The target was a DRBM domain-containing protein from Pentapetalae: MFKSNLQNFCQSKSWLLPKYSTTKEGYDHCPLFKASVIVNGATYNTPYFSKSSKDAQNLVAELALEHLTEWRMFG

The starting binder was an antibody Fv: VH: QVQLVESGGGVVKPGGSLRVSCVVSGFTFEGARMHWVRQAPGKGLEWVSSISGQKLSPNYAESVKGRFTISRDNAKNSLYLQMNSLRAEDTAVYYCARSVFIPPFLLPFEPWGQGTLVTVSS VL: QAVVTQPPSVSGAPGQRVIISCTGSGSFFLELNGVHWYQQLPGTAPKLLIYGANNRPSGVPDRFSGSKSGTSASLAITGLQAEDEADYYCQSYMLDGREVFGGGTKLTVL

Co-folded model of the target and the binder:
Amino acid sequence: MFKSNLQNFCQSKSWLLPKYSTTKEGYDHCPLFKASVIVNGATYNTPYFSKSSKDAQNLVAELALEHLTEWRMFG
Amino acid sequence: QVQLVESGGGVVKPGGSLRVSCVVSGFTFEGARMHWVRQAPGKGLEWVSSISGQKLSPNYAESVKGRFTISRDNAKNSLYLQMNSLRAEDTAVYYCARSVFIPPFLLPFEPWGQGTLVTVSS
Amino acid sequence: QAVVTQPPSVSGAPGQRVIISCTGSGSFFLELNGVHWYQQLPGTAPKLLIYGANNRPSGVPDRFSGSKSGTSASLAITGLQAEDEADYYCQSYMLDGREVFGGGTKLTVL
């Protein structure tokens, strides 16, 4: 959901589509994931581990979207 | 200046309900992540619940899940915690706090309110 | 049982250095880069002291510093002053995004 919302936001601004990456840590049977996304030249990273790559990417998309839609950017 | 002011604390019997509130000023509330943290008398800090400014599902500490509900009213710059089925161990000062996203990955709590006391006692 | 462990108390004389540790207990994997520190003076709300392991907000004296080594984060206080007498908490995240605080450390200035 948040990945789609971030993509739509970027398209509405005529920006390049978001570019994600993920890093796996932890144990093979209990893997831990982090994600990054690049939006309009800025890098956002997850602040905590997720149990899946999908969840990590959705988290970082949410955080990026929150920052990019922050009201003080319009001031 | 940024301010967070809690209210609605009081004395309630076990099994009862109470709603505490946090009114904010000095920043644009509707985009901010908000939190409730409690502190039992003489004890440490315990995170209770968080809610994002976006339409993200709230998150709860296991000890309150199913009994407490976090909510917000962006038009009123207000954060709420509805506490049901209260127990003696819920007795605490309840603080609200904002987290600030510091790119690329940090979400520290800044600032905190002054707290409101909830006492669960027969 | 705290998931994140701190010493219950530390003490030092004025001018000395003290160190407060923050460590995951059991199998908890502590993300050191996301550890934050808070100072709680008696009768007051917590205040952000250090964020992201080693970053100091504006207005916090430089005698407060954070570090990470091995599996622990640490808060160091040098040039200890009477007004540093407080409780200190570290904060981290659990896997599912829930927040967690260490058990807290009471600092006594002798």

The site took in helical residues (F2, E62, L63, E66, H67), strand residues (E25, L32, K34, T43 to N45) and a loop from T46 to F49. Target residues carry no prefix, while H: and L: mark the binder's heavy and light chains, each numbered sequentially. All structures and outcomes here were computed, and none was confirmed by experiment.

Each design was built on, and compared with, the best one so far, called the baseline. The first baseline was the starting antibody, which could not be placed reliably on the target.

## Design 1: CDR-H1 and CDR-H3

H:R33->K / H:F101->Y / H:L107->N left the antibody a weaker predicted binder. Lysine kept the positive charge, tyrosine added a hydroxyl to the ring, and asparagine made a hydrophobic position polar. Neither version had a dependable pose, so contacts could not explain the loss.

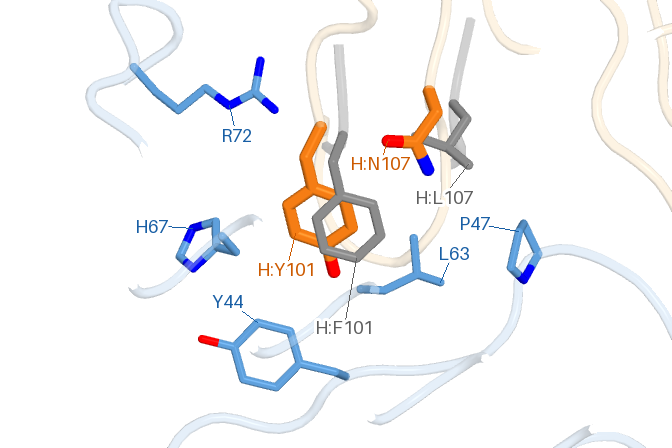
H:F101->Y / H:L107->N near target Y44, P47, L63 and H67, with old side chains gray, new ones orange and target residues blue. Only one of the repeated predictions is pictured each time, with dashes for its possible hydrogen bonds; the text follows the consensus of the predictions, so the two can differ.

## Design 2: CDR-H1 and CDR-L3

Following H:F27->Y / H:G31->N / L:L95->G, the modelled complex was less stable. CDR-H1 gained polar groups and gave up a flexible glycine, while CDR-L3 lost a hydrophobic side chain. The placement remained uncertain, and so did the cause.

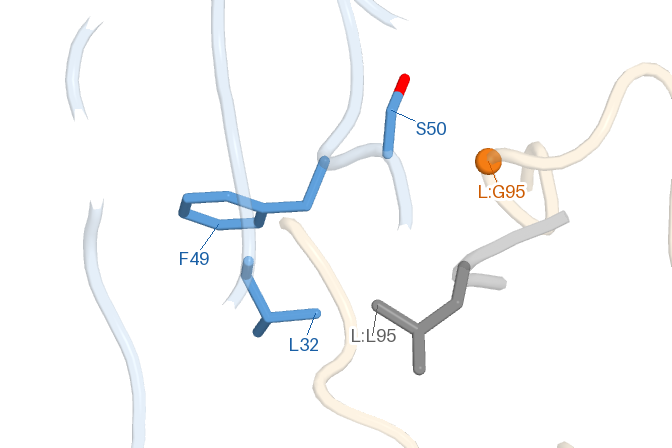
L:L95->G with target L32, F49 and S50.

## Design 3: CDR-H1 and CDR-L1

Predicted affinity following H:R33->L / L:F29->I stayed near that of the baseline. Exchanging a charge and an aromatic ring for branched hydrocarbons produced no defined binding mode, and the pair was not kept.

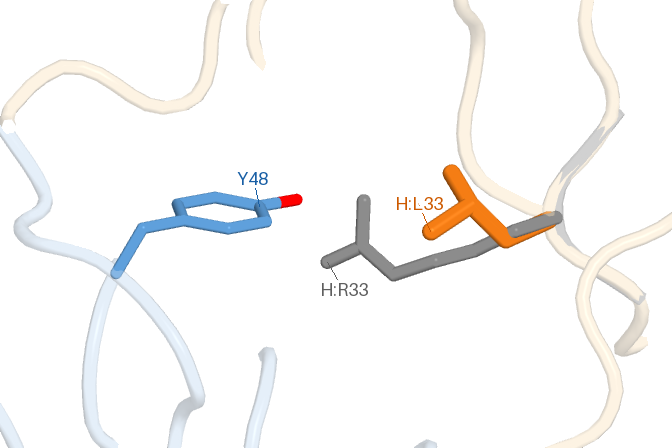
H:R33->L beside target Y48, with the two binders superimposed.

## Design 4: CDR-H1

Consider H:F27->M / H:R33->P, which worsened predicted binding. Methionine replaced a rigid ring with a flexible chain, and proline removed a charge while restricting the backbone. Either could have altered the loop, but there were no trustworthy contacts to compare.

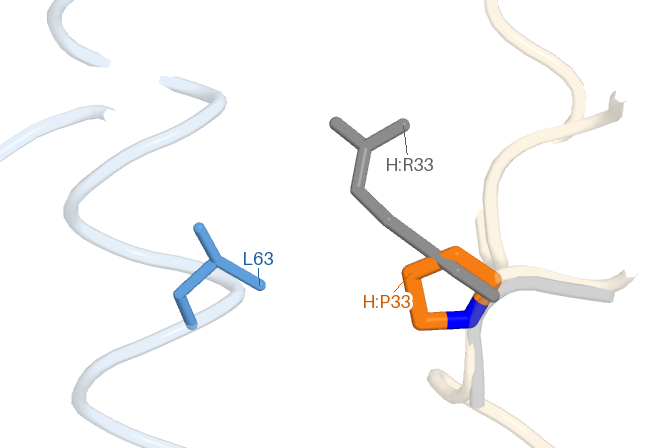
H:R33->P beside target L63, with the two binders superimposed.

## Design 5: CDR-H1 and CDR-L1

H:F27->L / L:E31->V left the antibody about as good a predicted binder as before. Losing a heavy-chain ring and a light-chain negative charge did not settle it on the target, and the baseline stood.

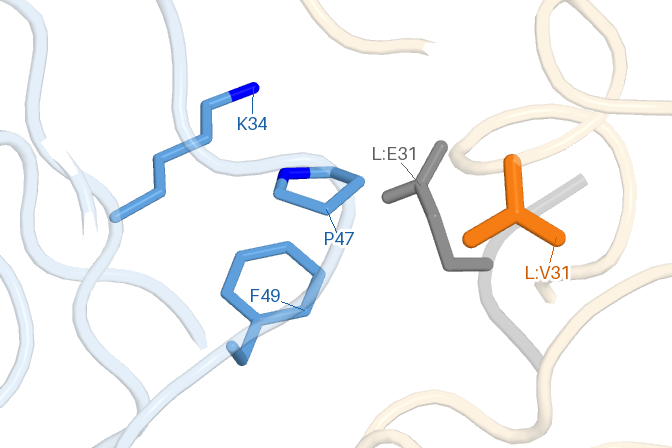
L:E31->V with target K34, P47 and F49.

## Design 6: CDR-H1

Following H:G31->D / H:R33->L, the computed complex was less stable. Both replacements made the loop's net charge more negative. The same leucine had been tolerated in design 3, which cast suspicion on the aspartate, although the different companion replacement and the unresolved poses prevented a firm conclusion.

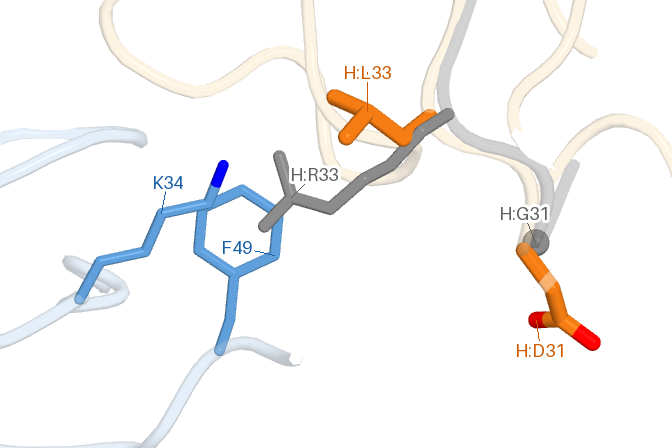
H:G31->D / H:R33->L near target K34 and F49, with the two binders superimposed.

## Design 7: CDR-H1 and CDR-H2

Expected affinity following H:T28->S / H:S52->P was roughly maintained. One replacement removed a methyl group, and the other exchanged a hydroxyl-bearing residue for a constrained ring. No clear pose emerged, and neither was retained.

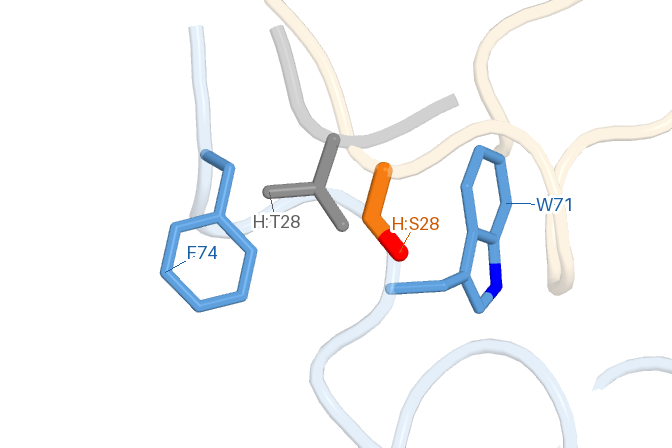
H:T28->S with target W71 and F74.

## Design 8: CDR-H1, CDR-H3 and CDR-L3

Consider H:R33->I / H:P103->G / L:Y93->N, which weakened modelled binding. It removed a charge, a backbone constraint and an aromatic ring at once. With the placement still unreliable, the decline had no structural explanation, and the starting antibody remained the baseline.

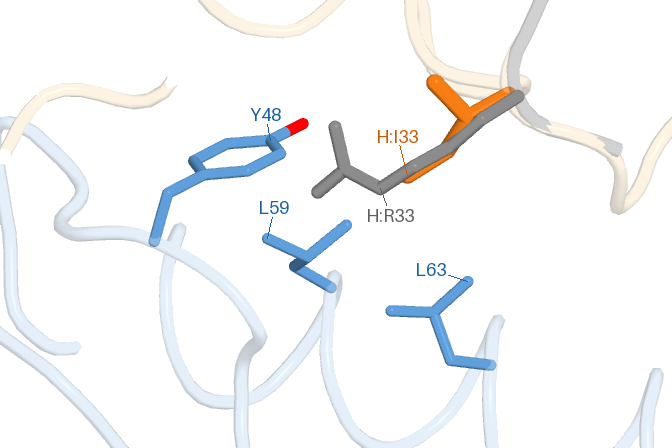
H:R33->I near target Y48, L59 and L63, with the two binders superimposed.

## Design 9: CDR-H2 and CDR-H3

H:Q54->N / H:F105->T / H:L106->Y made the antibody a far stronger predicted binder. A well-defined pose appeared for the first time. H:N54 rested against target F2, while H:T105 lay against N45 and hydrogen-bonded to the backbone of T46. H:Y106 made no consistent contact with the target.

Threonine plausibly suited this spot, where the target's strand ran into a loop, because its short side chain offered the backbone a hydroxyl that phenylalanine lacked. The three replacements arrived together, however, so none could take sole credit. All were carried into the new baseline.

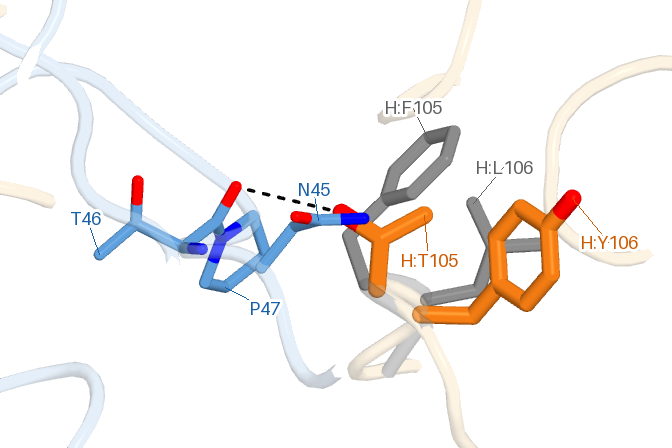
H:F105->T / H:L106->Y with target N45, T46 and P47.

## Design 10: CDR-H1, CDR-H3 and CDR-L1

Following H:R33->N / H:T105->I / L:E31->V, the predicted complex was much less stable, and its pose became uncertain. In the baseline, H:R33 had formed a salt bridge with target E62 and a hydrogen bond with Y48, while L:E31 had paired with target K34.

Asparagine and valine could supply neither charge. Isoleucine kept threonine's branched shape but lacked the hydroxyl for bonding to T46. Removing these polar interactions together probably explained the loss, though their separate worth was unknown.

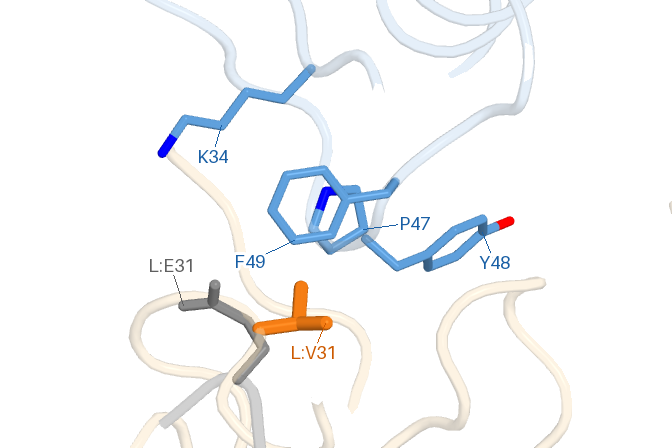
L:E31->V with target K34, P47, Y48 and F49.

## Design 11: the heavy-chain CDRs

Computed affinity following H:R33->N / H:N54->M / H:P103->T fell sharply, and the antibody could no longer be placed with confidence. The arginine that had paired with target E62 was gone again. A longer side chain replaced the asparagine against F2, and a polar one replaced the proline against Y44 and H67. Any of these disturbances could have contributed.

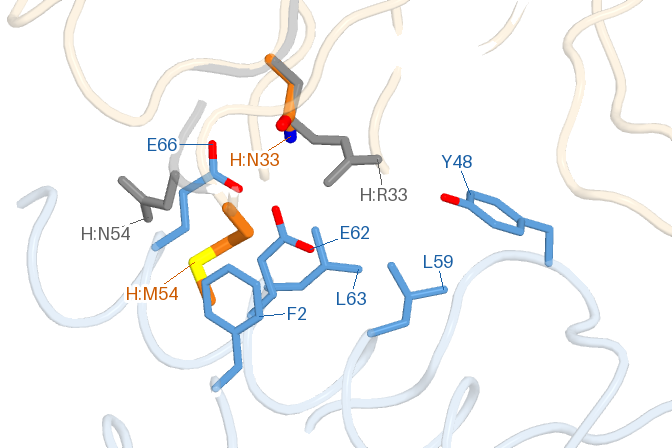
H:R33->N / H:N54->M near target F2, Y48, E62 and E66, with the two binders superimposed.

## Design 12: CDR-H2 and CDR-H3

Consider H:S52->A / H:P103->G / H:L107->F, which worsened expected binding. H:S52 had only grazed target E62, and alanine likewise only brushed E62 and E66. H:F107 met P47 and L63, as leucine had. The clearest difference was that H:G103 lost proline's packing against Y44 and H67.

Elsewhere, H:F101 gained contact with H67 but left L63, and L:L95 came against F49. Glycine's missing side chain and greater flexibility offered a plausible reason for the decline, although that replacement was not tested alone.

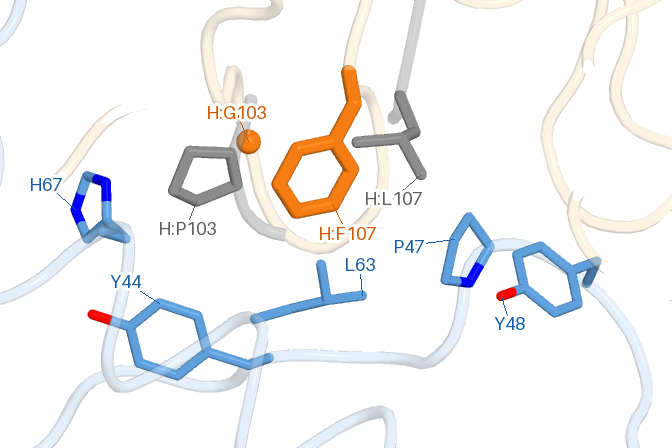
H:P103->G / H:L107->F with target Y44, P47, L63 and H67.

## Design 13: CDR-H3

H:F101->G / H:L107->F left the antibody a much weaker predicted binder, without a reliable pose. The ring of H:F101 had spanned target Y44 on the strand and L63 on the helix, a surface that glycine could not cover. Since a pose had survived with H:F107 in design 12, the missing ring seemed the likelier cause.

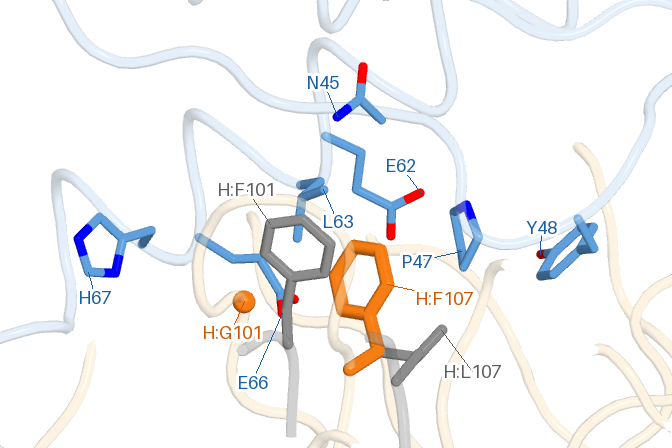
H:F101->G / H:L107->F with target P47, L63, E66 and H67.

## Design 14: CDR-H3 and CDR-L3

Following H:L107->F / L:G97->S, the modelled complex was far less stable and lost its defined arrangement. H:L107 had sat against target P47 and L63, whereas L:G97 had only skimmed Y48 and F49.

Phenylalanine may have been an awkward fit, or serine may have changed the shape of CDR-L3. The contacts did not settle the matter. Every design containing H:F107 had fared worse, but always in the company of other replacements.

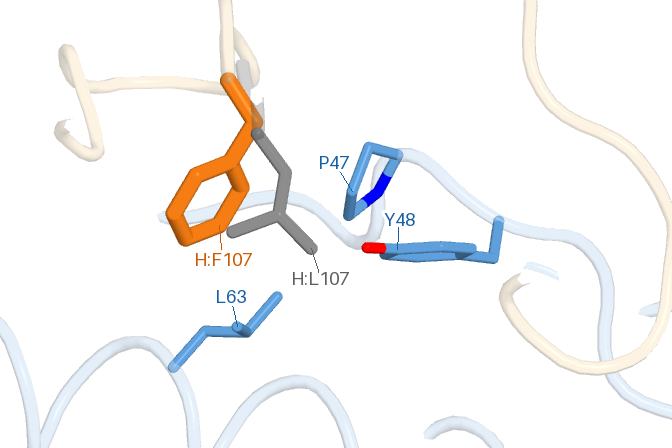
H:L107->F with target P47, Y48 and L63.

## Design 15: CDR-L3

Predicted affinity following L:M94->G / L:G97->P rose greatly over the baseline. L:M94 had made no lasting target contact, and its glycine successor only brushed Y48. L:P97 gave up glycine's faint contact with Y48 and F49, and the salt bridge between L:E31 and target K34 also disappeared.

Direct contacts therefore did not explain the gain. Allowing more backbone freedom at one position and less at the other may have favored a loop shape that presented neighboring side chains better. Both replacements joined the baseline.

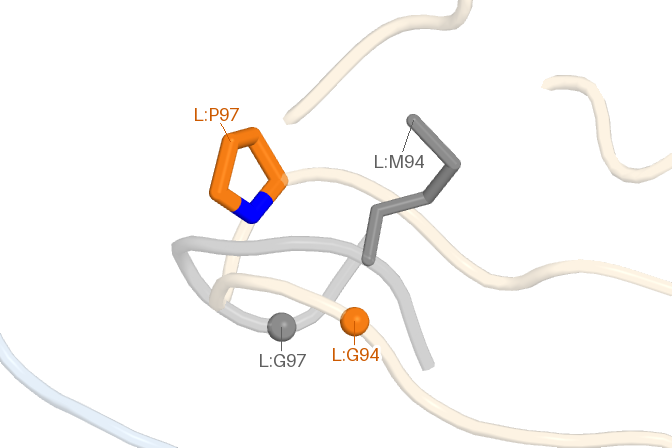
L:M94->G / L:G97->P in the superimposed binders, with no target residue near enough to draw.

## Design 16: CDR-H1 and CDR-H3

Consider H:T28->D / H:P104->Y, which greatly worsened computed binding and left no dependable pose. H:T28 had lain at the edge of the interface, just reaching target E70. H:P104 had made a backbone-to-backbone hydrogen bond with N45.

Tyrosine could in principle have made the same bond, so proline's value may have been to hold the backbone in position. The bulk of the new ring or the charge of the aspartate could also have interfered.

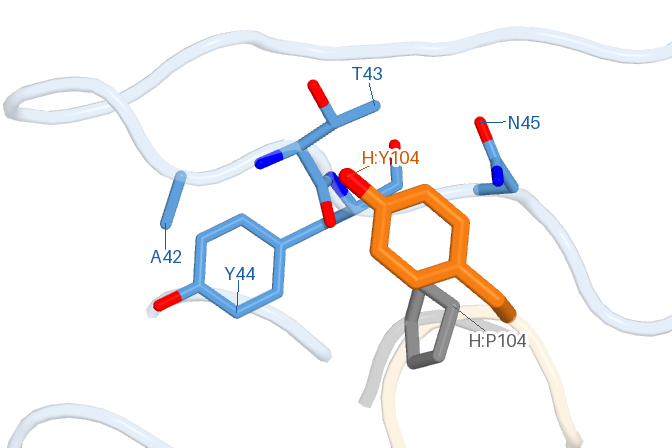
H:P104->Y near target T43, Y44 and N45, with the two binders superimposed.

## Design 17: CDR-H3 and CDR-L1

H:P103->A / L:F28->L made the antibody a stronger predicted binder. Both smaller residues kept their predecessors' partners: H:A103 lay against target Y44 and H67, and L:L28 against target L32 and F49. The pose shifted, bringing H:F101 against H67, while H:T105 gained a hydrogen bond to the backbone of N45 and renewed its packing there.

Trimming the side chains may have let the surfaces settle together more closely. Unlike the glycine or threonine tried earlier at H:103, alanine offered a small, purely nonpolar contact. The two replacements shared the credit and were carried forward.

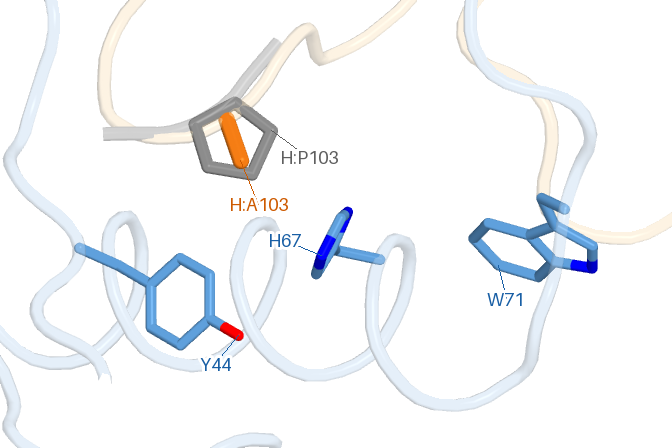
H:P103->A with target Y44, H67 and W71.

## Design 18: CDR-H3 and CDR-L1

Following H:F101->I / L:L28->Y, the predicted complex was far less stable. H:F101 had contacted target Y44, L63 and H67, with a hydrogen bond from its backbone to E66. Isoleucine touched L63, E66 and H67 but lost Y44 and that bond. L:Y28 kept leucine's partners and added a hydrogen bond to the backbone of target G26.

As the pose moved, H:A103 left Y44 and H67, and L:R98 lost its hydrogen bond to Y48. New contacts from H:S52 to E62, H:V100 to F74 and H:L107 to L63 did not compensate. This suggested that the fit around Y44 mattered more than the additions, though either replacement could have driven the shift. Neither was kept.

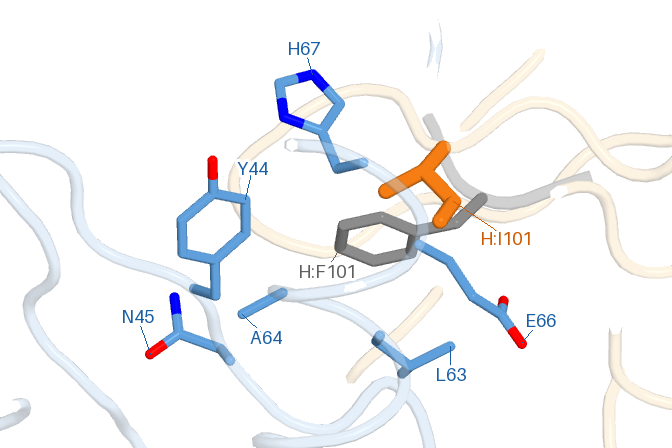
H:F101->I with target Y44, L63, E66 and H67.

## What the predictions favored

Design 17 was the best overall, far ahead of the start in predicted binding. It carried H:Q54->N / H:P103->A / H:F105->T / H:L106->Y / L:F28->L / L:M94->G / L:G97->P.

Its sequence was: VH: QVQLVESGGGVVKPGGSLRVSCVVSGFTFEGARMHWVRQAPGKGLEWVSSISGNKLSPNYAESVKGRFTISRDNAKNSLYLQMNSLRAEDTAVYYCARSVFIAPTYLPFEPWGQGTLVTVSS VL: QAVVTQPPSVSGAPGQRVIISCTGSGSLFLELNGVHWYQQLPGTAPKLLIYGANNRPSGVPDRFSGSKSGTSASLAITGLQAEDEADYYCQSYGLDPREVFGGGTKLTVL

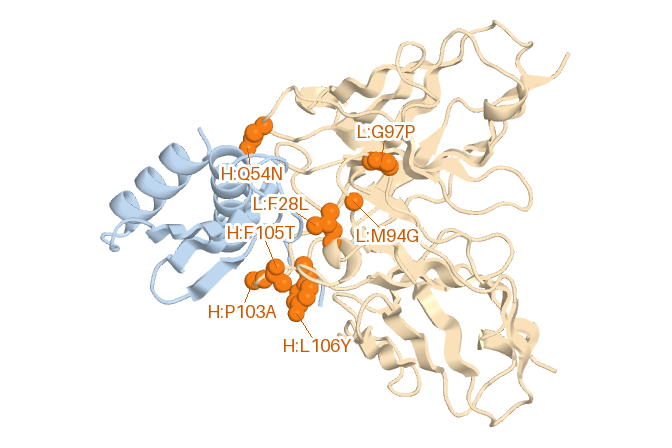
The whole final complex, with the target pale blue, the binder pale orange and side chains that differ from the start as orange spheres.

The predictions favored a CDR-H3 that combined hydrophobic packing with backbone recognition. An aromatic ring at H:101 spanned target Y44, L63 and H67, helped by a small nonpolar residue at H:103. Proline at H:104 and a short hydroxyl-bearing residue at H:105 bonded to the backbone along N45 and T46, while leucine at H:107 covered P47. Beyond this loop, the positive H:R33 paired with E62 and E66, and H:N54 and H:K55 rested against F2.

On the light chain, the favored surface was largely hydrophobic. Leucines L:L28 and L:L95 met target L32 and F49, and L:L32 covered K34 and P47 to F49. L:N33 bonded to the backbone of P47, while L:Y93 and L:R98 held Y48. Glycine at L:94 with proline at L:97 probably helped through loop shape. The salt bridge from L:E31 was dispensable, and that residue ended near the like-charged target E25.

The predictions disfavored designs that removed the ring at H:101, put glycine at H:103, enlarged H:104 or H:107, or stripped the charge from H:33 or the hydroxyl from H:105 once a pose had formed. Each of these warnings came from combined replacements, so none was established for a single position.